Tuning a minibinder against a bacterial LysR family regulator

Target sequence: MLDWDDLRFFLAVARLGSLSGAAKQLHVAQSTVGRRLGSLEESLGVRLLNRTPDGYLPTMAGDQVR

Starting minibinder, 88 residues: NNAGLSPSQRARRAAERFGRPVLRQLFRIAVREFEQEKRDGKITKEQIRRNMLMKLSIILDVADFFGPPFAPMARRFERLANRLVAGL

Backbone model:
Amino acid sequence: MLDWDDLRFFLAVARLGSLSGAAKQLHVAQSTVGRRLGSLEESLGVRLLNRTPDGYLPTMAGDQVR
Amino acid sequence: NNAGLSPSQRARRAAERFGRPVLRQLFRIAVREFEQEKRDGKITKEQIRRNMLMKLSIILDVADFFGPPFAPMARRFERLANRLVAGL
């Protein structure tokens, strides 16, 4: 089931490019941000962010080759 | 062209290309939940309206993050959501 609040976590990570930055902005543990993103991606059936050498980026960059 | 773009600029361009399926899926889920709430009869019509409009506002924030090319799609979703809540 989609938790619409998980999208706030996604937007924070996507805008900041890092889990730790988003965790600081949202005043939660970094593990909470990671877990909420995982739940969101599972609910949507898509991967929204990839971990890269440059940090976390939208999957549209990471999954282009498919 | 992507050749002169930084990694984060390339990621932004890619998000613009693939954000449409994400936005469509989010709106499809919102509509499904709206219809389920109507069928369940467990909450008031006003609460159903507030839930749909709250979900719409989140979708619009995501579209805004993806950038201006998604504004027409966001406006269409807004019109459709308003029509749905008006029919309650």

The site on this transcriptional regulator was largely hydrophobic, with Trp4, Leu7, Leu11, Ala14 and Leu44 presented on helices and Met60 on a loop. The binder's first helix laid Leu26, Ile29 and Ala30 against the target's Trp4, and its Glu33 hydrogen-bonded to that residue. The second helix contributed Lys55, Ile58 and Ile59 around the same tryptophan, then Val62 and Phe65 near the target's Leu11. All structures were computed, and each substitution was judged by how a predictive model rated the interface, without any measurement.

The first variant, p.Leu26Gln, ranked far lower than the starting design. The binder's Leu26 had nestled against the target's Trp4, Leu7 and Leu44, and with glutamine there the complex could not be modelled with confidence. Burying a polar amide among these oily side chains was probably too costly.

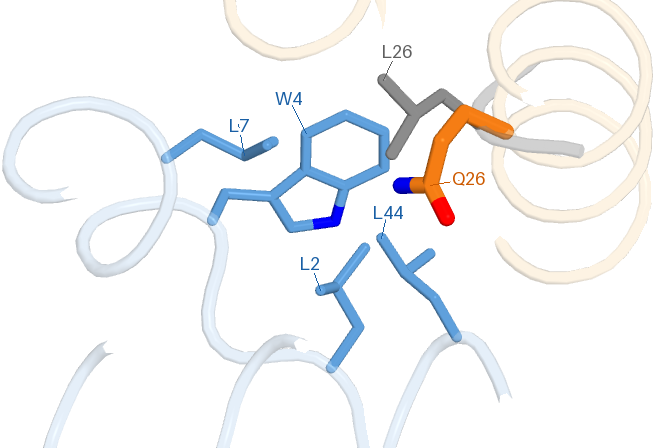
The p.Leu26Gln variant laid onto the earlier pose near Trp4, Leu7 and Leu44, with the old side chain gray, the new one orange and target residues blue. The close-ups each come from a single predicted structure, whose polar contacts are dashed; only those that persist from model to model count as bonds in the text.

With p.Ala15Ile, the ranking hardly moved. Alanine and isoleucine both only grazed the target's Met60, so the extra bulk on the first helix apparently found little to grip.

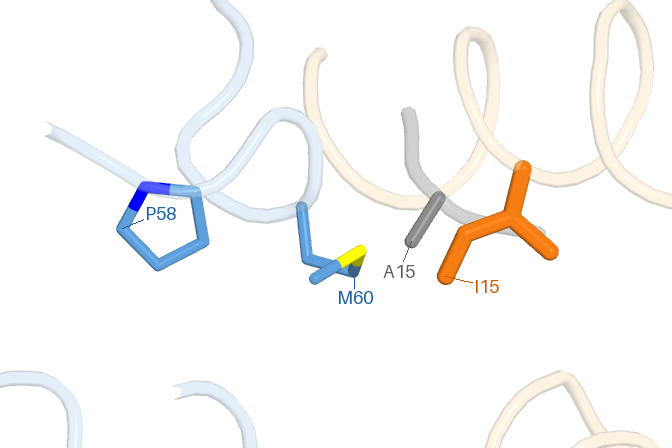
The p.Ala15Ile substitution beside the target's Pro58 and Met60.

The p.Pro7Ser variant ranked level with the starting design. Neither residue, near the binder's N-terminus, made lasting contact with the target.

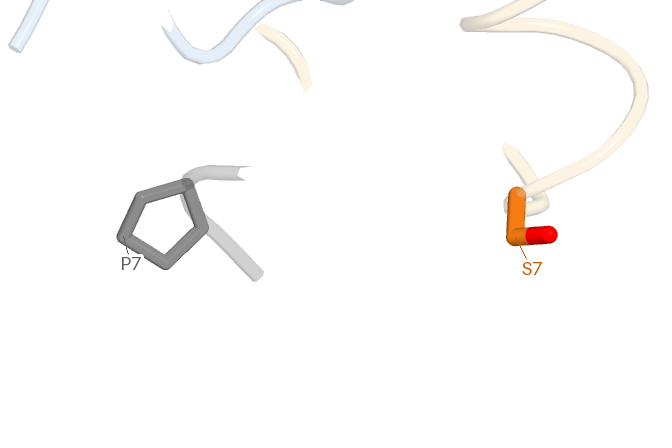
The p.Pro7Ser site, with the old binder laid onto the new pose and no target residue close enough to show.

The substitution p.Phe18Leu ranked higher and was carried forward. On the first helix, phenylalanine had rested on the target's Met60 and Gln64, whereas leucine met Leu48. The binder's Ile58 also reached the target's Arg8, while its Gln25 and Leu26 lost their packing against Leu44. The smaller, branched side chain may have let the helix settle more comfortably against the target's loops.

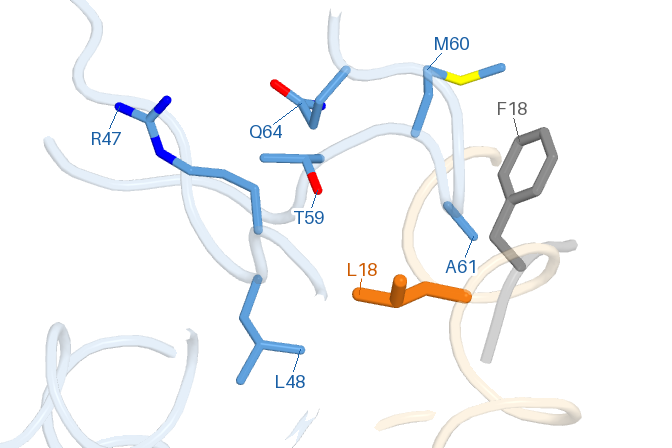
The p.Phe18Leu substitution near the target's Leu48, Met60 and Gln64.

On that background, p.Lys55Phe was expected to hurt badly. Both side chains lay against the target's Trp4, though the variant lost the contact between the binder's Ile58 and the target's Arg8. Lysine's flexible chain may have fitted beside the tryptophan better than a rigid ring, but the contacts did not account for so large a drop.

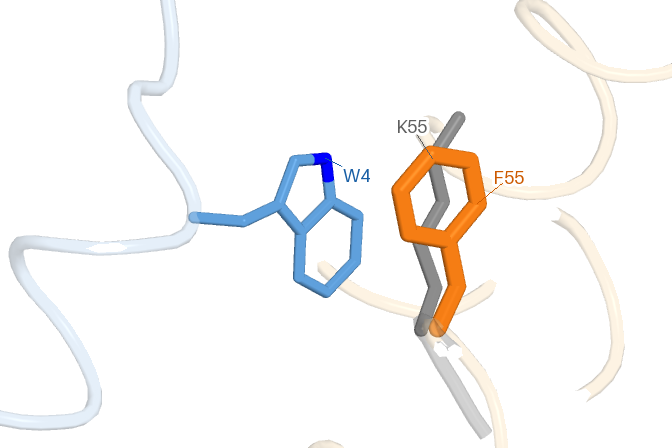
The p.Lys55Phe substitution next to the target's Trp4.

The variant p.Leu26Lys ranked far below the best design so far. Leucine had been packing against the target's Trp4 and Leu7, and lysine left the model with no reliable placement for the binder. Together with the glutamine result, this suggested that the position needed a nonpolar side chain.

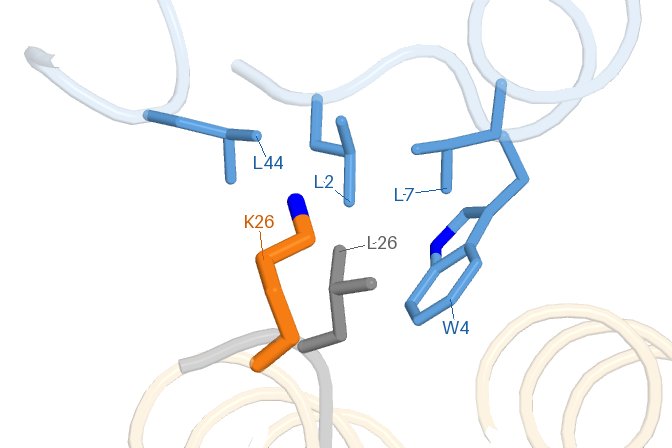
The p.Leu26Lys variant laid onto the earlier pose near the target's Leu2, Trp4, Leu7 and Leu44.

Introducing p.Val62Ala made no real difference to the ranking. Valine had packed against the target's Leu11, which alanine only brushed. The neighbouring binder residue Asp61 picked up contact with Leu11 and a salt bridge to the target's Arg15, perhaps offsetting the loss.

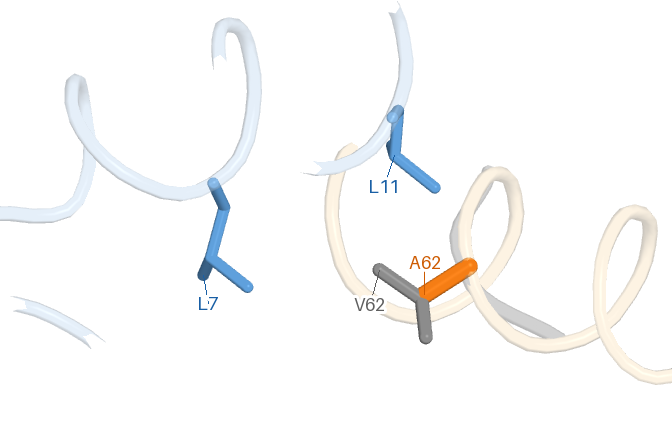
The p.Val62Ala substitution facing the target's Leu7 and Leu11.

The p.Glu35Tyr variant was expected neither to help nor to hurt. This first-helix position had no steady contact with the target as either residue. The binder's Gln25 regained its packing on the target's Leu44, to no evident benefit.

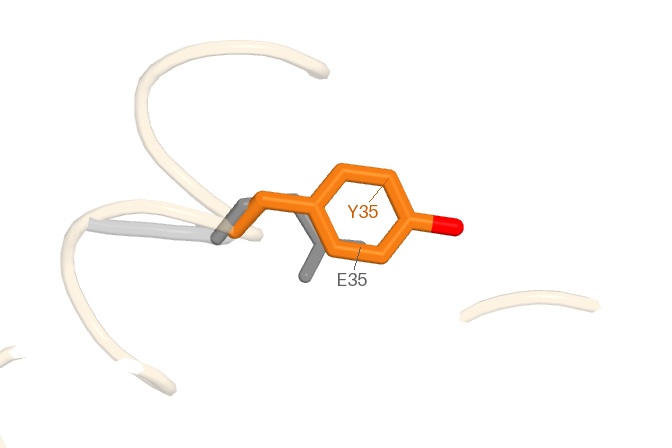
The p.Glu35Tyr site, with no target residue near enough to draw.

A charge reversal, p.Asp64Lys, left the ranking about where it was. The binder's Asp64 had formed a salt bridge with the target's Arg15, while lysine found no stable partner. That bridge evidently counted for little, as is common for ion pairs that compete with water.

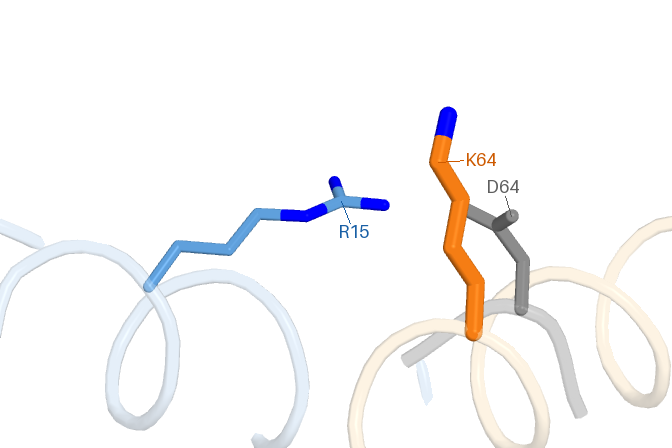
The p.Asp64Lys substitution near the target's Arg15.

With p.Phe65Leu, the design ranked higher, and this became the best design so far. Phenylalanine had contacted the target's Phe10, Ala14 and Pro58, and leucine kept these while adding Leu11. The binder also shifted on the target. Its Asp61 now met Leu11 and formed a salt bridge with Arg15, and its Phe66 reached Met60, although its Ile58 let go of Arg8. Removing the ring plausibly allowed the second helix to seat better in this hydrophobic patch.

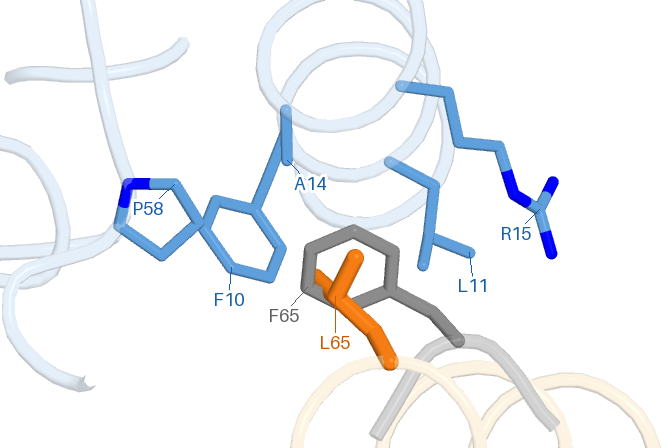
The p.Phe65Leu substitution among the target's Phe10, Leu11, Ala14, Arg15 and Pro58.

Next, p.Ile29Thr ranked about the same as the best design so far. Threonine preserved isoleucine's contacts with the target's Leu2 and Trp4. Both are branched at the beta carbon, which may have been enough to keep the local fit despite the added hydroxyl.

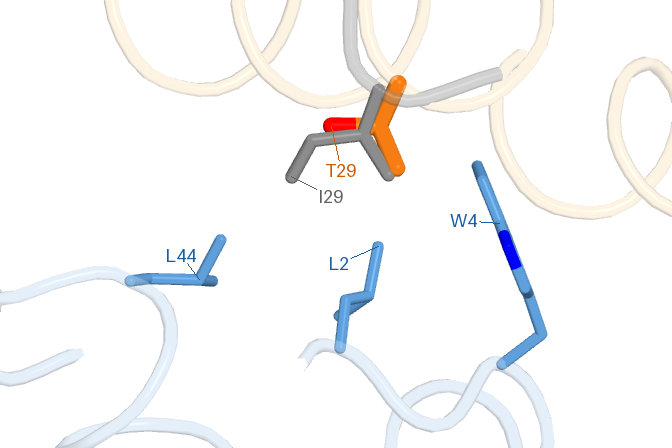
The p.Ile29Thr substitution near the target's Leu2, Trp4 and Leu44.

The substitution p.Pro21Arg was expected to help, and it was kept alongside Leu18 and Leu65. Proline had made no steady contact, and arginine only skimmed the target's Gly45 and Val46, which seemed too little to explain the gain. Proline lacks the backbone NH used in helical hydrogen bonds, so replacing it may have steadied the first helix.

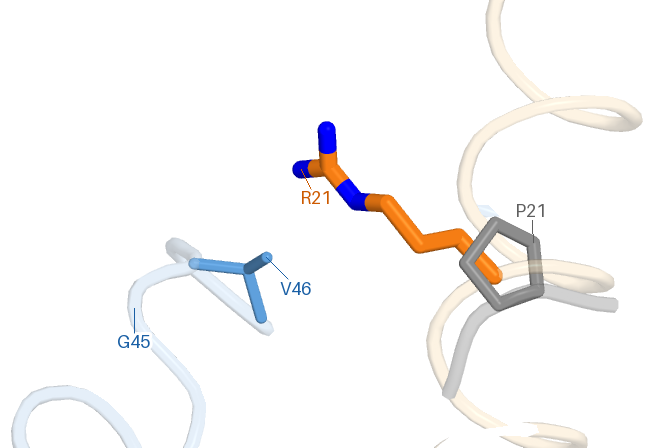
The p.Pro21Arg substitution beside the target's Gly45 and Val46.

Against this updated design, p.Ile58Arg ranked much lower. The binder's Ile58 had been touching the target's Trp4, Leu7 and Arg8, and arginine retained only Trp4 and Leu7. Further along the helix, Val62 lost the target's Leu11 and Leu65 lost Pro58. A long, positively charged side chain on a hydrophobic surface, close to the target's own Arg8, probably unsettled the second helix.

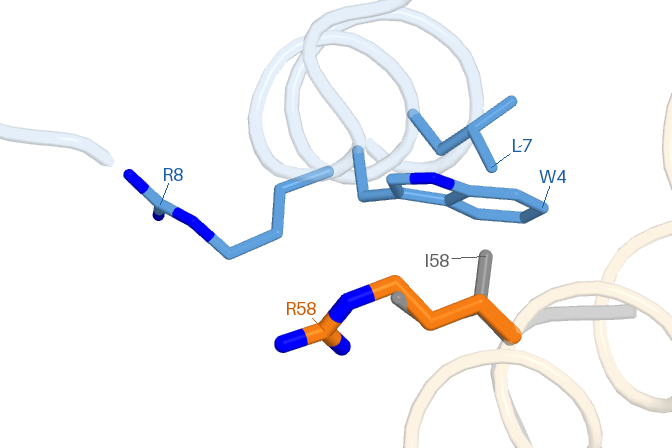
The p.Ile58Arg substitution near the target's Trp4, Leu7 and Arg8.

The p.Val22Phe variant ranked lower than the best design so far. Valine had sat against the target's Val46 and Leu48, and phenylalanine extended to Leu44 and Met60 as well. However, the binder's Ala15 came away from Met60, and its Leu18 from Val46 and Thr59. The ring seemed to gain its contacts by propping that stretch of helix off the target.

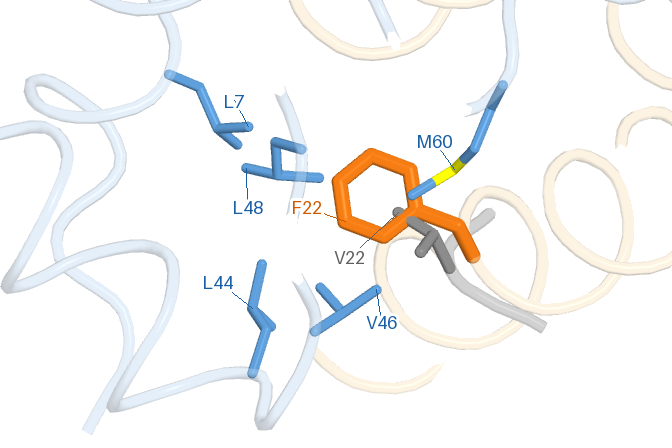
The p.Val22Phe substitution among the target's Leu44, Val46, Leu48 and Met60.

Tried again with Arg21 in place, p.Ile29Thr left the ranking essentially unchanged. Threonine once more held the target's Leu2 and Trp4, and the binder's Leu26 gained a contact with Leu2. The position thus tolerated a smaller, more polar residue in both backgrounds, and isoleucine stayed.

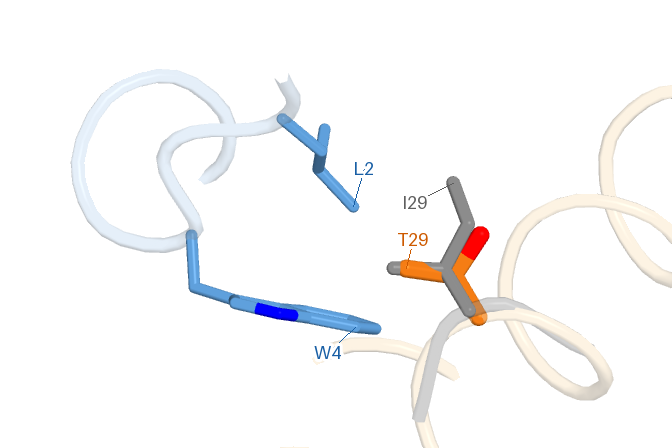
The p.Ile29Thr substitution in the Arg21 background, beside the target's Leu2 and Trp4.

The substitution p.Val62Trp was expected to hurt. Valine had contacted the target's Phe10 and Leu11. Tryptophan added Leu7, Leu40, Leu44 and Leu48, along with a hydrogen bond to the Leu7 backbone, but the binder's Val22 lost its hold on Leu48. Since alanine had been tolerated here earlier, the likely problem was crowding by the large indole.

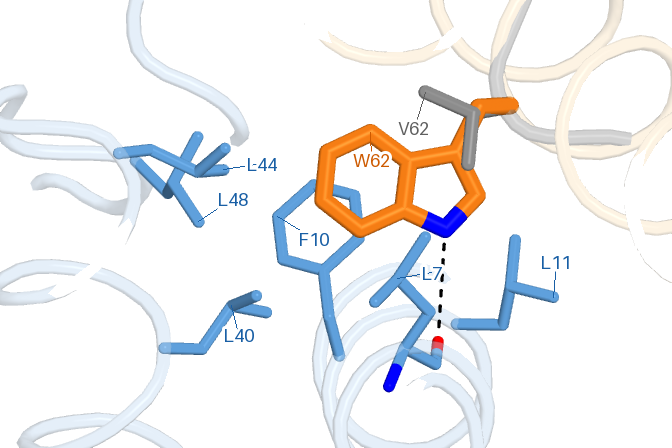
The p.Val62Trp substitution among the target's Leu7, Phe10, Leu11, Leu40, Leu44 and Leu48.

The best design overall combined p.Phe18Leu, p.Pro21Arg and p.Phe65Leu. It ranked far higher than the starting design, and its interface was predicted with confidence.

Final sequence: NNAGLSPSQRARRAAERLGRRVLRQLFRIAVREFEQEKRDGKITKEQIRRNMLMKLSIILDVADLFGPPFAPMARRFERLANRLVAGL

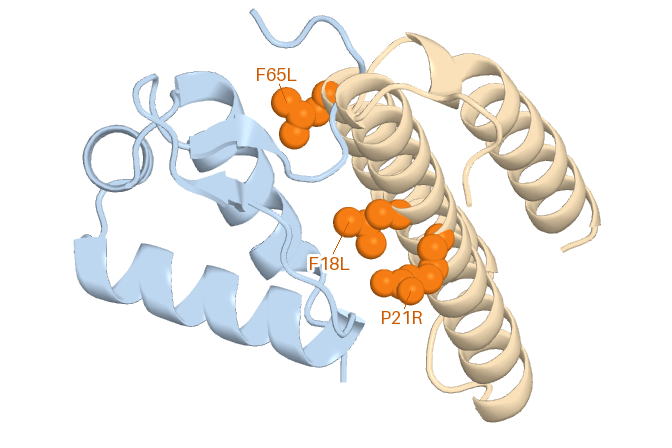
The whole final complex, with the target pale blue, the binder pale orange and the side chains that differ from the start as orange spheres.

For this target, the predictions favored a close fit around Trp4 and Leu7. Binder positions 26 and 58 did best with the hydrophobic leucine and isoleucine, and the polar or charged replacements were heavily penalized. Lysine at 55 was much preferred to phenylalanine, while position 29 accepted isoleucine or threonine. The binder's Ala30, Ile59 and hydrogen-bonding Glu33 completed the enclosure of Trp4 but were never varied.

Across the rest of the site, the predictions favored modest aliphatic side chains on the binder: Leu18 and Val22 against the target's loops around Val46, Leu48 and Met60, and Val62 and Leu65 against its Phe10 and Leu11. Arginine was preferred to proline at 21, while the changes at 7, 15, 35 and 64 mattered little. The choices to avoid were polar side chains at 26, a positive charge at 58, and aromatic rings at 18, 22, 55, 62 and 65, even where a ring touched more of the target.